Mutational analysis of an antibody Fv against a Planctomycetia PH domain-containing protein

Target sequence: MQQTLSSRDDFEYWLSNMDDVLESFLAGQPEEIRRRLDFSGPSLDVVESIILRIYPDTDSMLEASQSQSVNALSCYVGETFRKTLGGKWDIRLDDPKFAFAGLPILVGGLNQAAPRCPLTLTTATADRRTGNYLRTILENAARK

Starting Fv: VH: QITLKESGPTLVKPTQTLTLTCTVSGFSLDNSFLHWIRQPPGKALEWLGVIWLEEKQFYNAAFMSRLTITKDNSKNQVVLTMNNMDPVDTATYYCARSPLGMNQINYWGQGTLVTVSS VL: DIQMTQSPSSLSASVGDRVTITCKASQDIYRLVAWYQQKPGKAPKLLIYDAEFRSTGVPDRFSGSGYGTDFTFTISSLQPEDIATYFCQQALRIPFTFGQGTKLEIK

Computed backbone of the complex, before any changes:
Amino acid sequence: MQQTLSSRDDFEYWLSNMDDVLESFLAGQPEEIRRRLDFSGPSLDVVESIILRIYPDTDSMLEASQSQSVNALSCYVGETFRKTLGGKWDIRLDDPKFAFAGLPILVGGLNQAAPRCPLTLTTATADRRTGNYLRTILENAARK
Amino acid sequence: QITLKESGPTLVKPTQTLTLTCTVSGFSLDNSFLHWIRQPPGKALEWLGVIWLEEKQFYNAAFMSRLTITKDNSKNQVVLTMNNMDPVDTATYYCARSPLGMNQINYWGQGTLVTVSS
Amino acid sequence: DIQMTQSPSSLSASVGDRVTITCKASQDIYRLVAWYQQKPGKAPKLLIYDAEFRSTGVPDRFSGSGYGTDFTFTISSLQPEDIATYFCQQALRIPFTFGQGTKLEIK
């Protein structure tokens, strides 16, 4: 839970910085990789390969020293989902029983009425380790 | 390799307090939700409670008056204490792990059967 | 609390058959349902999460679908090793709650 937000103001600040986070993330990639990170479904395999190369498990991603890197990866994943399925970023702060309480989520959109949590999607790749986990989820959601 | 193992008594008398220990390896207790879940013989699983972070706990209201979950990071252990045991509490008790977000209980201990009888 | 009502309670089928099990949630849980396999004397094993996605190492013959309150779990071609009890779980809110299970036997 080291990446949970405690207020609407913190979430709005997090959201307002997303473009800068994404620009810095992309700029930090080798040019060959950066060109493939075009916020498309297939680009999720590229992001997943980055995760699998660096992180042996979800615990390694959740270390405090990794919070900025994991946030950047999660922003990329979330924006790819949002651009493909529609919807908006939001947060649930008033319901501690909600499974994603305090985490940025995607809600709404034509094919994405259910909440999705980009952070947990992103860290799950290190647990699942299939190489196409994220793209498969996105493509299945887009079929509906 | 993620593992969880429950240990403690297998026979408890009515009114006694049950204490079960879940010993974990392969992950950090600070980065996971640790659940206790039980299954009475031939019946559905019942979620008892969860502990995460700095000893934040949430208990099922049906059990919360007699249930305590604690953890000891130095020993990689999570402990279930359940007061005033009754024969209806006879069940297999599991500890289980879910990562961030609680929604995927993906690693389970083998379980330990606790029988409550005279 | 959110109730999960599962049907059927038991099912007998032949190797190669298509098997379908359903769960109904007492309120909208979106796609936040998981399906578990439990063999006698063993801990539950997560098969399907978020209604439709297979957990790592789970064979393609296992699938799930559904949204809202009505969910379906399917084994496309039953194998001898699939003898188990199968149950659903809502993953939206604590306390997490489980269906009563479907005991699957092979005839």
């Amino acid at each position: 839970m080291q990446q949970t937000l405690s207020s609407r103001d913190d979430f709005e600040y997090w959201l307002s910085n997303m473009d800068d986070v994404l620009e810095s993330f992309l700029a930090g990639q080798p040019e060959e990789i950066r060109r493939r990170l075009d916020f498309s479904g297939p680009s999720l395999d590229v992001v997943e390969s980055i995760i699998l190369r660096i992180y042996p498990d979800t615990d390694s991603m959740l270390e405090a020293s990794q919070s900025q890197s994991v946030n950047a990866l999660s922003c990329y994943v979330g924006e790819t989902f949002r651009k493909t399925l529609g919807g908006k970023w939001d947060i649930r702060l008033d319901d501690p029983k909600f499974a994603f309480a305090g985490l940025p989520i995607l809600v709404g959109g034509l094919n994405q009425a259910a909440p999705r949590c980009p952070l947990t999607l992103t860290t799950a790749t290190a647990d699942r380790r299939t190489g196409n986990y994220l793209r498969t989820i996105l493509e299945n959601a887009a079929r509906k | 390799q993620i593992t969880l193992k429950e240990s403690g008594p297998t026979l408890v008398k009515p009114t006694q307090t049950l204490t079960l220990t879940c010993t974990v390896s392969g992950f950090s207790l600070d980065n996971s939700f640790l659940h206790w879940i039980r299954q009475p013989p031939g019946k559905a699983l019942e979620w008892l409670g969860v502990i995460w972070l700095e000893e934040k706990q949430f208990y099922n209201a049906a059990f919360m008056s007699r249930l305590t979950i604690t953890k000891d990071n130095s020993k990689n252990q999570v402990v279930l204490t359940m007061n005033n045991m009754d024969p209806v509490d006879t069940a297999t008790y599991y500890c289980a792990r879910s990562p961030l977000g609680m929604n995927q209980i993906n690693y389970w201990g083998q379980g330990t059967l606790v029988t409550v009888s005279s | 609390d959110i109730q999960m009502t599962q049907s059927p309670s038991s099912l007998s089928a032949s190797v190669g058959d298509r098997v379908t099990i359903t769960c109904k949630a007492s309120q909208d849980i979106y796609r936040l349902v998981a399906w578990y396999q439990q063999k006698p004397g063993k801990a539950p094993k997560l098969l399907i999460y978020d209604a439709e996605f297979r957990s790592t190492g789970v064979p393609d013959r296992f699938s799930g679908s559904g949204y809202g309150t009505d969910f379906t779990f399917t084994i496309s071609s039953l194998q001898p090793e699939d003898i188990a009890t199968y149950f659903c779980q809502q993953a939206l809110r604590i306390p997490f709650t489980f269906g009563q299970g479907t005991k699957l036997e092979i005839k």

In the starting complex, the heavy chain (HC) meets helical residues of the PH domain-containing protein, including Leu62, Thr120, Asp127 and Arg128. The light chain (LC) covers the target loops around Lys97 and Ala114 and a helical surface from Tyr133 to Asn140. Antibody residues carry an HC or LC prefix and are numbered sequentially along each chain; unprefixed residues belong to the target. All structures and binding outcomes described here are computed, not measured.

(1) LC R31Y replaces a CDR-L1 arginine that lies against Ala114 and Arg116 and hydrogen-bonds to the Pro115 backbone. This mutant is predicted to be a far stronger binder than the starting Fv and becomes the incumbent, the design on which further mutations are made. LC Tyr31 keeps those contacts. Elsewhere, LC Leu32 reaches Phe100, LC Glu52 bonds to Asn140 and LC Thr56 to the Asp127 backbone, while HC Ser28 leaves Asp59 and LC Phe53 leaves Asn140. The likely benefit is relief of charge repulsion with Arg116 at no cost in local packing.

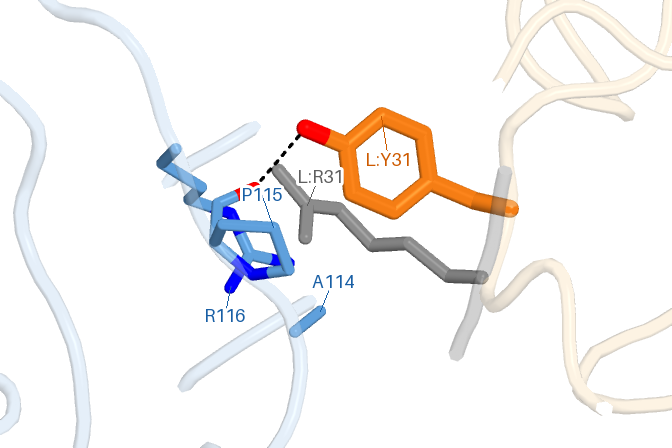
LC R31Y beside Ala114, Pro115 and Arg116, with the old side chain gray, the new one orange and target residues blue. In every panel, a dashed line is a polar contact in that particular model; the text goes by what most predictions agree on, which may be fewer bonds.

(2) LC L92Y and LC I94L alter CDR-L3, where LC Leu92 touches Phe98 and pairs its backbone with Ala99, and LC Ile94 both touches and pairs with Lys97. The predicted call is much worse, and the incumbent stays. These contacts persist and LC Tyr92 hydrogen-bonds to target Arg92, but LC Arg93 approaches the like-charged Lys97, LC Tyr49 loses Arg128 and LC Glu52 loses Asn140. The light chain may sit less well overall, though neither mutation can be singled out.

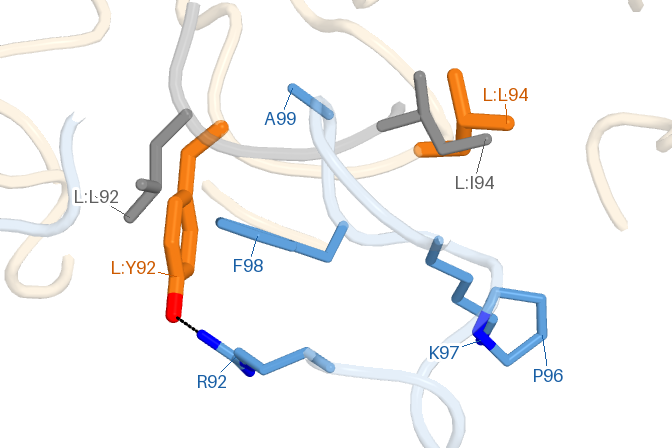
LC L92Y and LC I94L with target Arg92, Lys97, Phe98 and Ala99.

(3) HC N31Y and HC S32H change CDR-H1. HC Asn31 hydrogen-bonds with Gln3 and the Leu62 backbone, while HC Ser32 only grazes Gln3. With both in place, predicted engagement is worse than the incumbent's. HC Tyr31 rests on Leu62 and HC His32 bonds to Asp59, which may not repay the loss of the asparagine's hydrogen bonds.

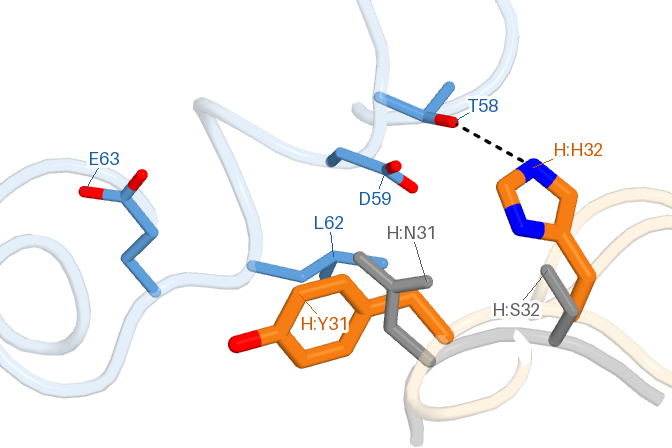
HC N31Y and HC S32H near Asp59 and Leu62, with the old binder laid onto the new pose.

(4) HC L100P replaces a CDR-H3 leucine nestled among Gln3, Leu62, Leu119, Thr120 and Thr123. Predicted binding deteriorates sharply versus the incumbent. The mutant cannot be placed reliably on the target, so its contacts are unknown. In this background, the loop may depend on the leucine's broad packing or fail to accommodate proline's restricted backbone.

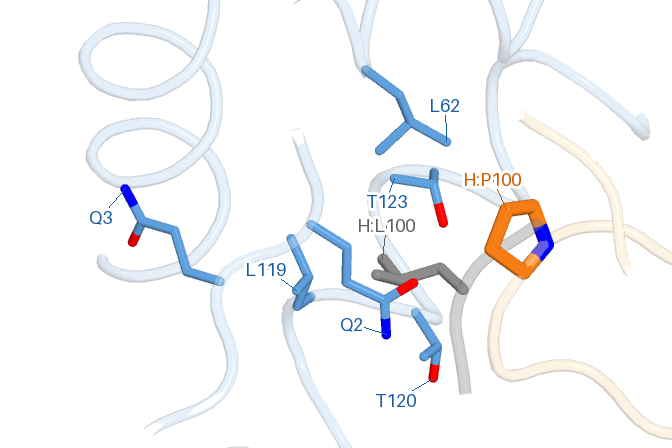
HC L100P with Gln3, Leu62, Leu119, Thr120 and Thr123.

(5) LC E52S shortens a CDR-L2 side chain that hydrogen-bonds to Asn140. The mutant is predicted to be a far weaker binder than the incumbent, and no trustworthy pose emerges. Serine is probably too short to reach Asn140, although loss of the negative charge may also matter.

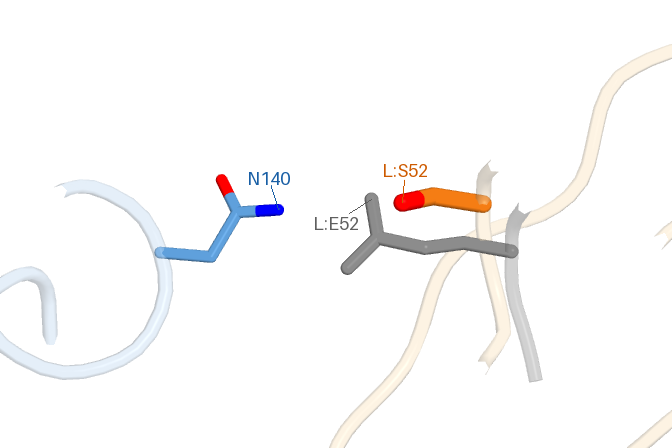
LC E52S with Asn140.

(6) HC P99Y is combined with LC L92Y. HC Pro99, in CDR-H3, touches Thr58; LC Leu92 touches Phe98 and pairs with the Ala99 backbone. The predicted call is better, and this mutant becomes the incumbent. HC Tyr99 spans Thr58 and Leu62 and hydrogen-bonds to Asp127, while LC Tyr92 preserves the leucine's contacts. The added reach of the HC ring is a plausible cause, but neither mutation is tested alone.

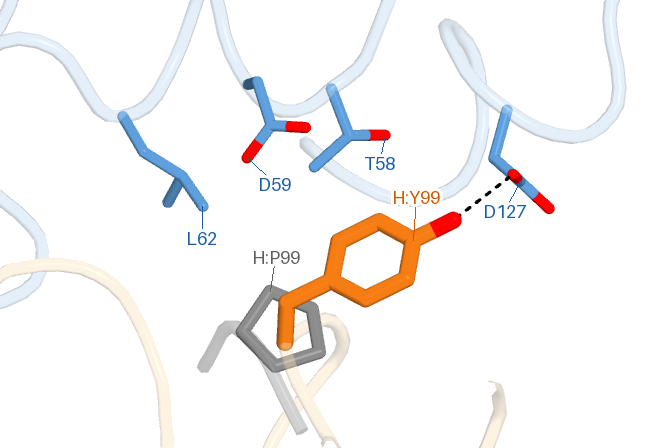
HC P99Y with Thr58, Asp59, Leu62 and Asp127.

(7) HC N103Y and HC Q104V alter CDR-H3, where HC Asn103 lies against Ala99 and HC Gln104 hydrogen-bonds to Arg128. With this pair in place, the target is predicted to be engaged less well than by the incumbent. HC Tyr103 covers Ala99 and Phe100, but HC Val104 finds no lasting partner. HC Tyr99 also loses its bond to Asp127, and HC Leu100 leaves Thr58 and Ala124. These losses along the loop appear to outweigh the new aromatic packing.

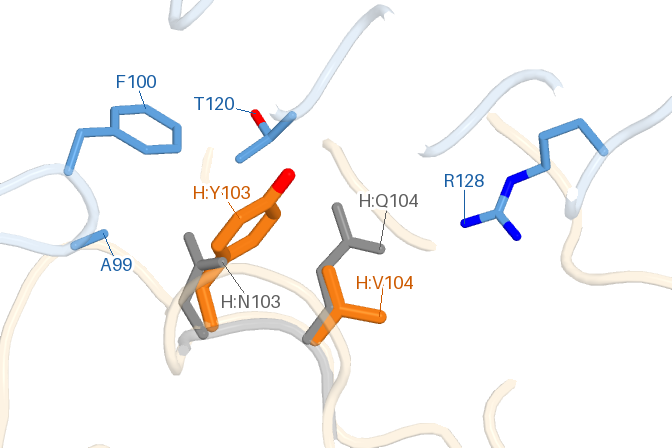
HC N103Y and HC Q104V with Ala99, Phe100, Thr120 and Arg128.

(8) LC F53I and LC T56V change CDR-L2. LC Phe53 rests on Ile137, and LC Thr56 hydrogen-bonds to the backbone and side chain of Asp127. Modelled binding falls far below the incumbent's. LC Ile53 only brushes Tyr133, Ile137 and Asn140, while LC Val56, lacking a hydroxyl, trades the Asp127 bonds for contact with Arg128. CDR-H3 contacts also shift. Poorer coverage of the helix and lost polar anchoring may both contribute.

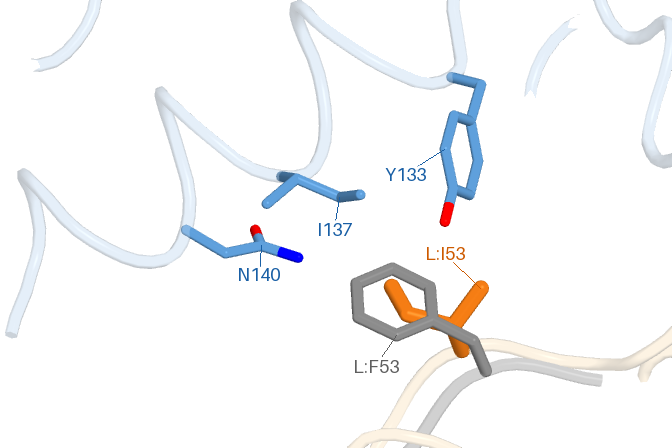
LC F53I with Tyr133, Ile137 and Asn140.

(9) HC W52F is combined with HC L100P. HC Trp52, in CDR-H2, has no stable target contact, and HC Leu100 now touches Thr58, Ala124 and Asp127. The mutant is a stronger predicted binder than the incumbent and replaces it. HC Phe52 likewise lacks a steady partner, HC Pro100 meets Met1 and HC Met102 gains Ala124, while HC Tyr99 loses its Asp127 bond. These contacts do not readily explain the gain. The contrast with mutant 4 suggests that proline's effect depends on context, perhaps the replacement of neighbouring HC Pro99 or the smaller ring at HC position 52.

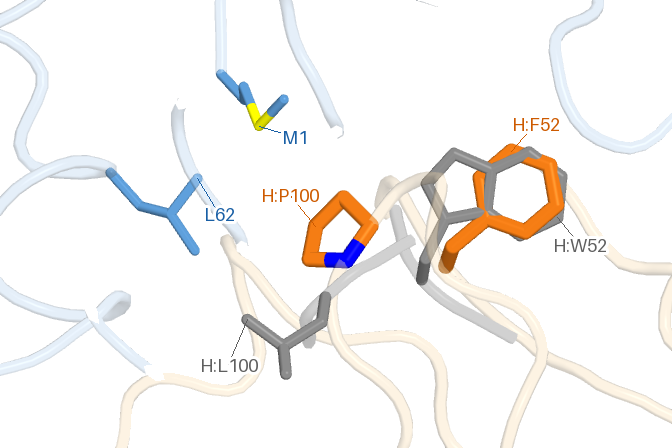
HC L100P and HC W52F with Met1 and Leu62, the old binder laid onto the new pose.

(10) LC F53L is paired with LC I94L. LC Phe53 now covers Tyr133, Thr136 and Ile137, and LC Ile94 still lies along Lys97. The predicted call is worse, and the incumbent stays. LC Leu53 retains only Ile137, LC Leu94 keeps the Lys97 contacts, and framework LC Tyr67 loses Gln112. As in mutant 8, an aliphatic side chain seems to cover the helix less fully than a ring, although LC I94L may share responsibility.

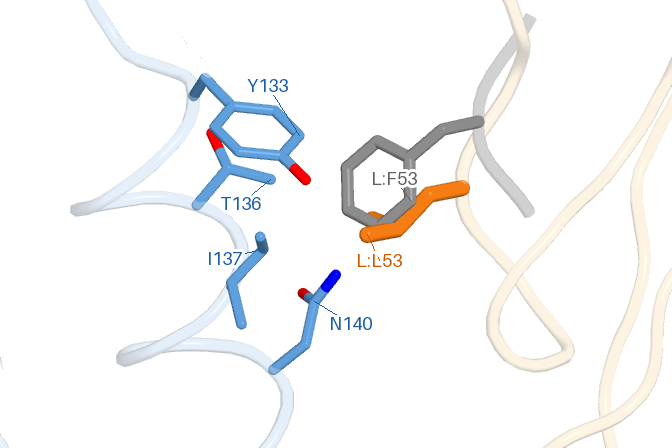
LC F53L with Tyr133, Thr136, Ile137 and Asn140.

(11) HC N31Y and HC S32H are applied to the current incumbent, in which HC Asn31 touches Leu62 and bonds to its backbone, and HC Ser32 has no consistent partner. With both in place, predicted engagement is worse. HC Tyr31 contacts Met1 and Leu62, and HC His32 bonds to Asp59. Loss of the hydrogen bond to the Leu62 backbone is again a plausible cost.

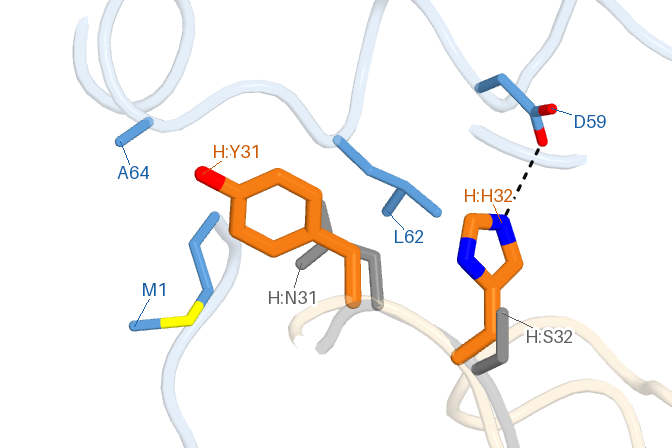
HC N31Y and HC S32H with Met1, Asp59, Leu62 and Ala64.

(12) HC N31Y is combined with HC Q104G, replacing the asparagine bonded to Leu62 and a glutamine that now only skims Arg128. Computed binding deteriorates greatly versus the incumbent. HC Tyr31 lies against Leu62 and Glu63, and HC Gly104 makes no stable contact. HC Tyr99 regains Asp127, but HC Asn103 leaves Ala99. Glycine may loosen CDR-H3, compounding the lost CDR-H1 hydrogen bond.

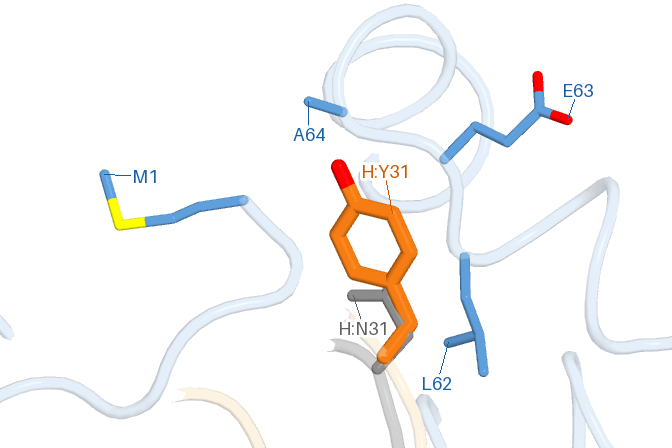
HC N31Y with Met1, Leu62, Glu63 and Ala64.

(13) HC F58L and LC Y92M replace aromatic residues facing the same target loop. HC Phe58, in CDR-H2, rests on Pro96; LC Tyr92 rests on Phe98 and pairs with the Ala99 backbone. The mutant is predicted to bind more weakly than the incumbent. HC Leu58 scarcely reaches Pro96, and LC Met92 keeps the backbone bond but loses Phe98. Among other shifts, LC Arg93 nears the like-charged target Arg92. Reduced packing against this loop is the likely cause, with each mutation's share unresolved.

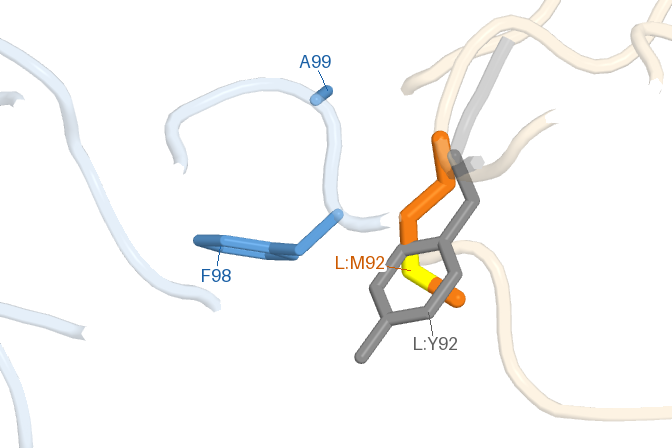
LC Y92M with Phe98 and Ala99.

(14) HC N31Y is paired with LC S55E. HC Asn31 engages Leu62 as before, while LC Ser55, in CDR-L2, has no persistent contact. With these in place, predicted engagement is far worse than the incumbent's. HC Tyr31 touches Met1, Asp59, Leu62 and Glu63, and LC Glu55 forms a salt bridge with Arg128. Despite these and other gains, HC Arg97 loses its salt bridge to Asp59, HC Met102 leaves Ala124 and LC Glu52 loses Asn140. The new contacts seem to come at the expense of more useful ones.

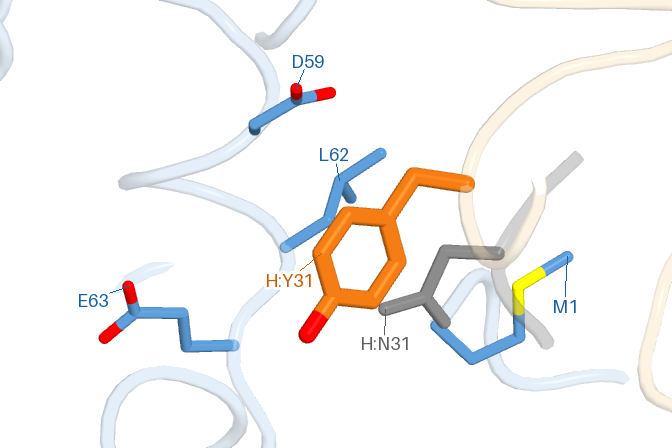
HC N31Y with Met1, Asp59, Leu62 and Glu63.

The best design overall is mutant 9, carrying HC W52F, HC P99Y, HC L100P, LC R31Y and LC L92Y. It is predicted to bind far better than the starting Fv, and its interface is modelled with confidence.

Final Fv: VH: QITLKESGPTLVKPTQTLTLTCTVSGFSLDNSFLHWIRQPPGKALEWLGVIFLEEKQFYNAAFMSRLTITKDNSKNQVVLTMNNMDPVDTATYYCARSYPGMNQINYWGQGTLVTVSS VL: DIQMTQSPSSLSASVGDRVTITCKASQDIYYLVAWYQQKPGKAPKLLIYDAEFRSTGVPDRFSGSGYGTDFTFTISSLQPEDIATYFCQQAYRIPFTFGQGTKLEIK

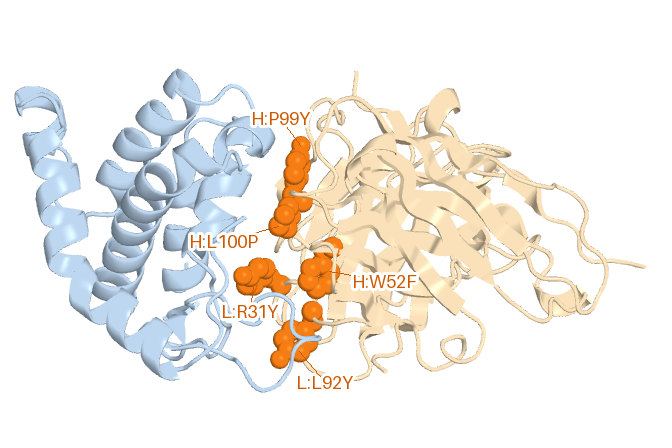
The final complex, with the target pale blue, the binder pale orange and side chains that differ from the start as orange spheres.

On the light chain, the predictions most clearly favor tyrosine over a positive side chain at LC position 31, beside Arg116, and glutamate over serine at LC position 52, facing Asn140. Paired mutations suggest keeping LC Phe53 across Tyr133, Thr136 and Ile137, a hydroxyl at LC position 56, and LC Tyr92 and LC Ile94 along the Lys97–Ala99 loop. Framework LC Tyr49 and LC Tyr67 add aromatic contacts whose importance is untested.

On the heavy chain, the predictions favor a small polar HC Asn31 at the Leu62 backbone, aromatic HC Phe58 on Pro96 and HC Tyr99 on Thr58, with HC Arg97 left paired to Asp59 and HC Asn103 and HC Gln104 retained. HC Pro100 is favored only in the background containing HC Tyr99, HC Phe52 and LC Tyr92. Tyrosine at HC position 31, aliphatic residues at LC position 53 and leucine at LC position 94 are disfavored in every combination tried, although none is tested alone. More broadly, the predictions argue against adding contacts that displace established hydrogen bonds and salt bridges.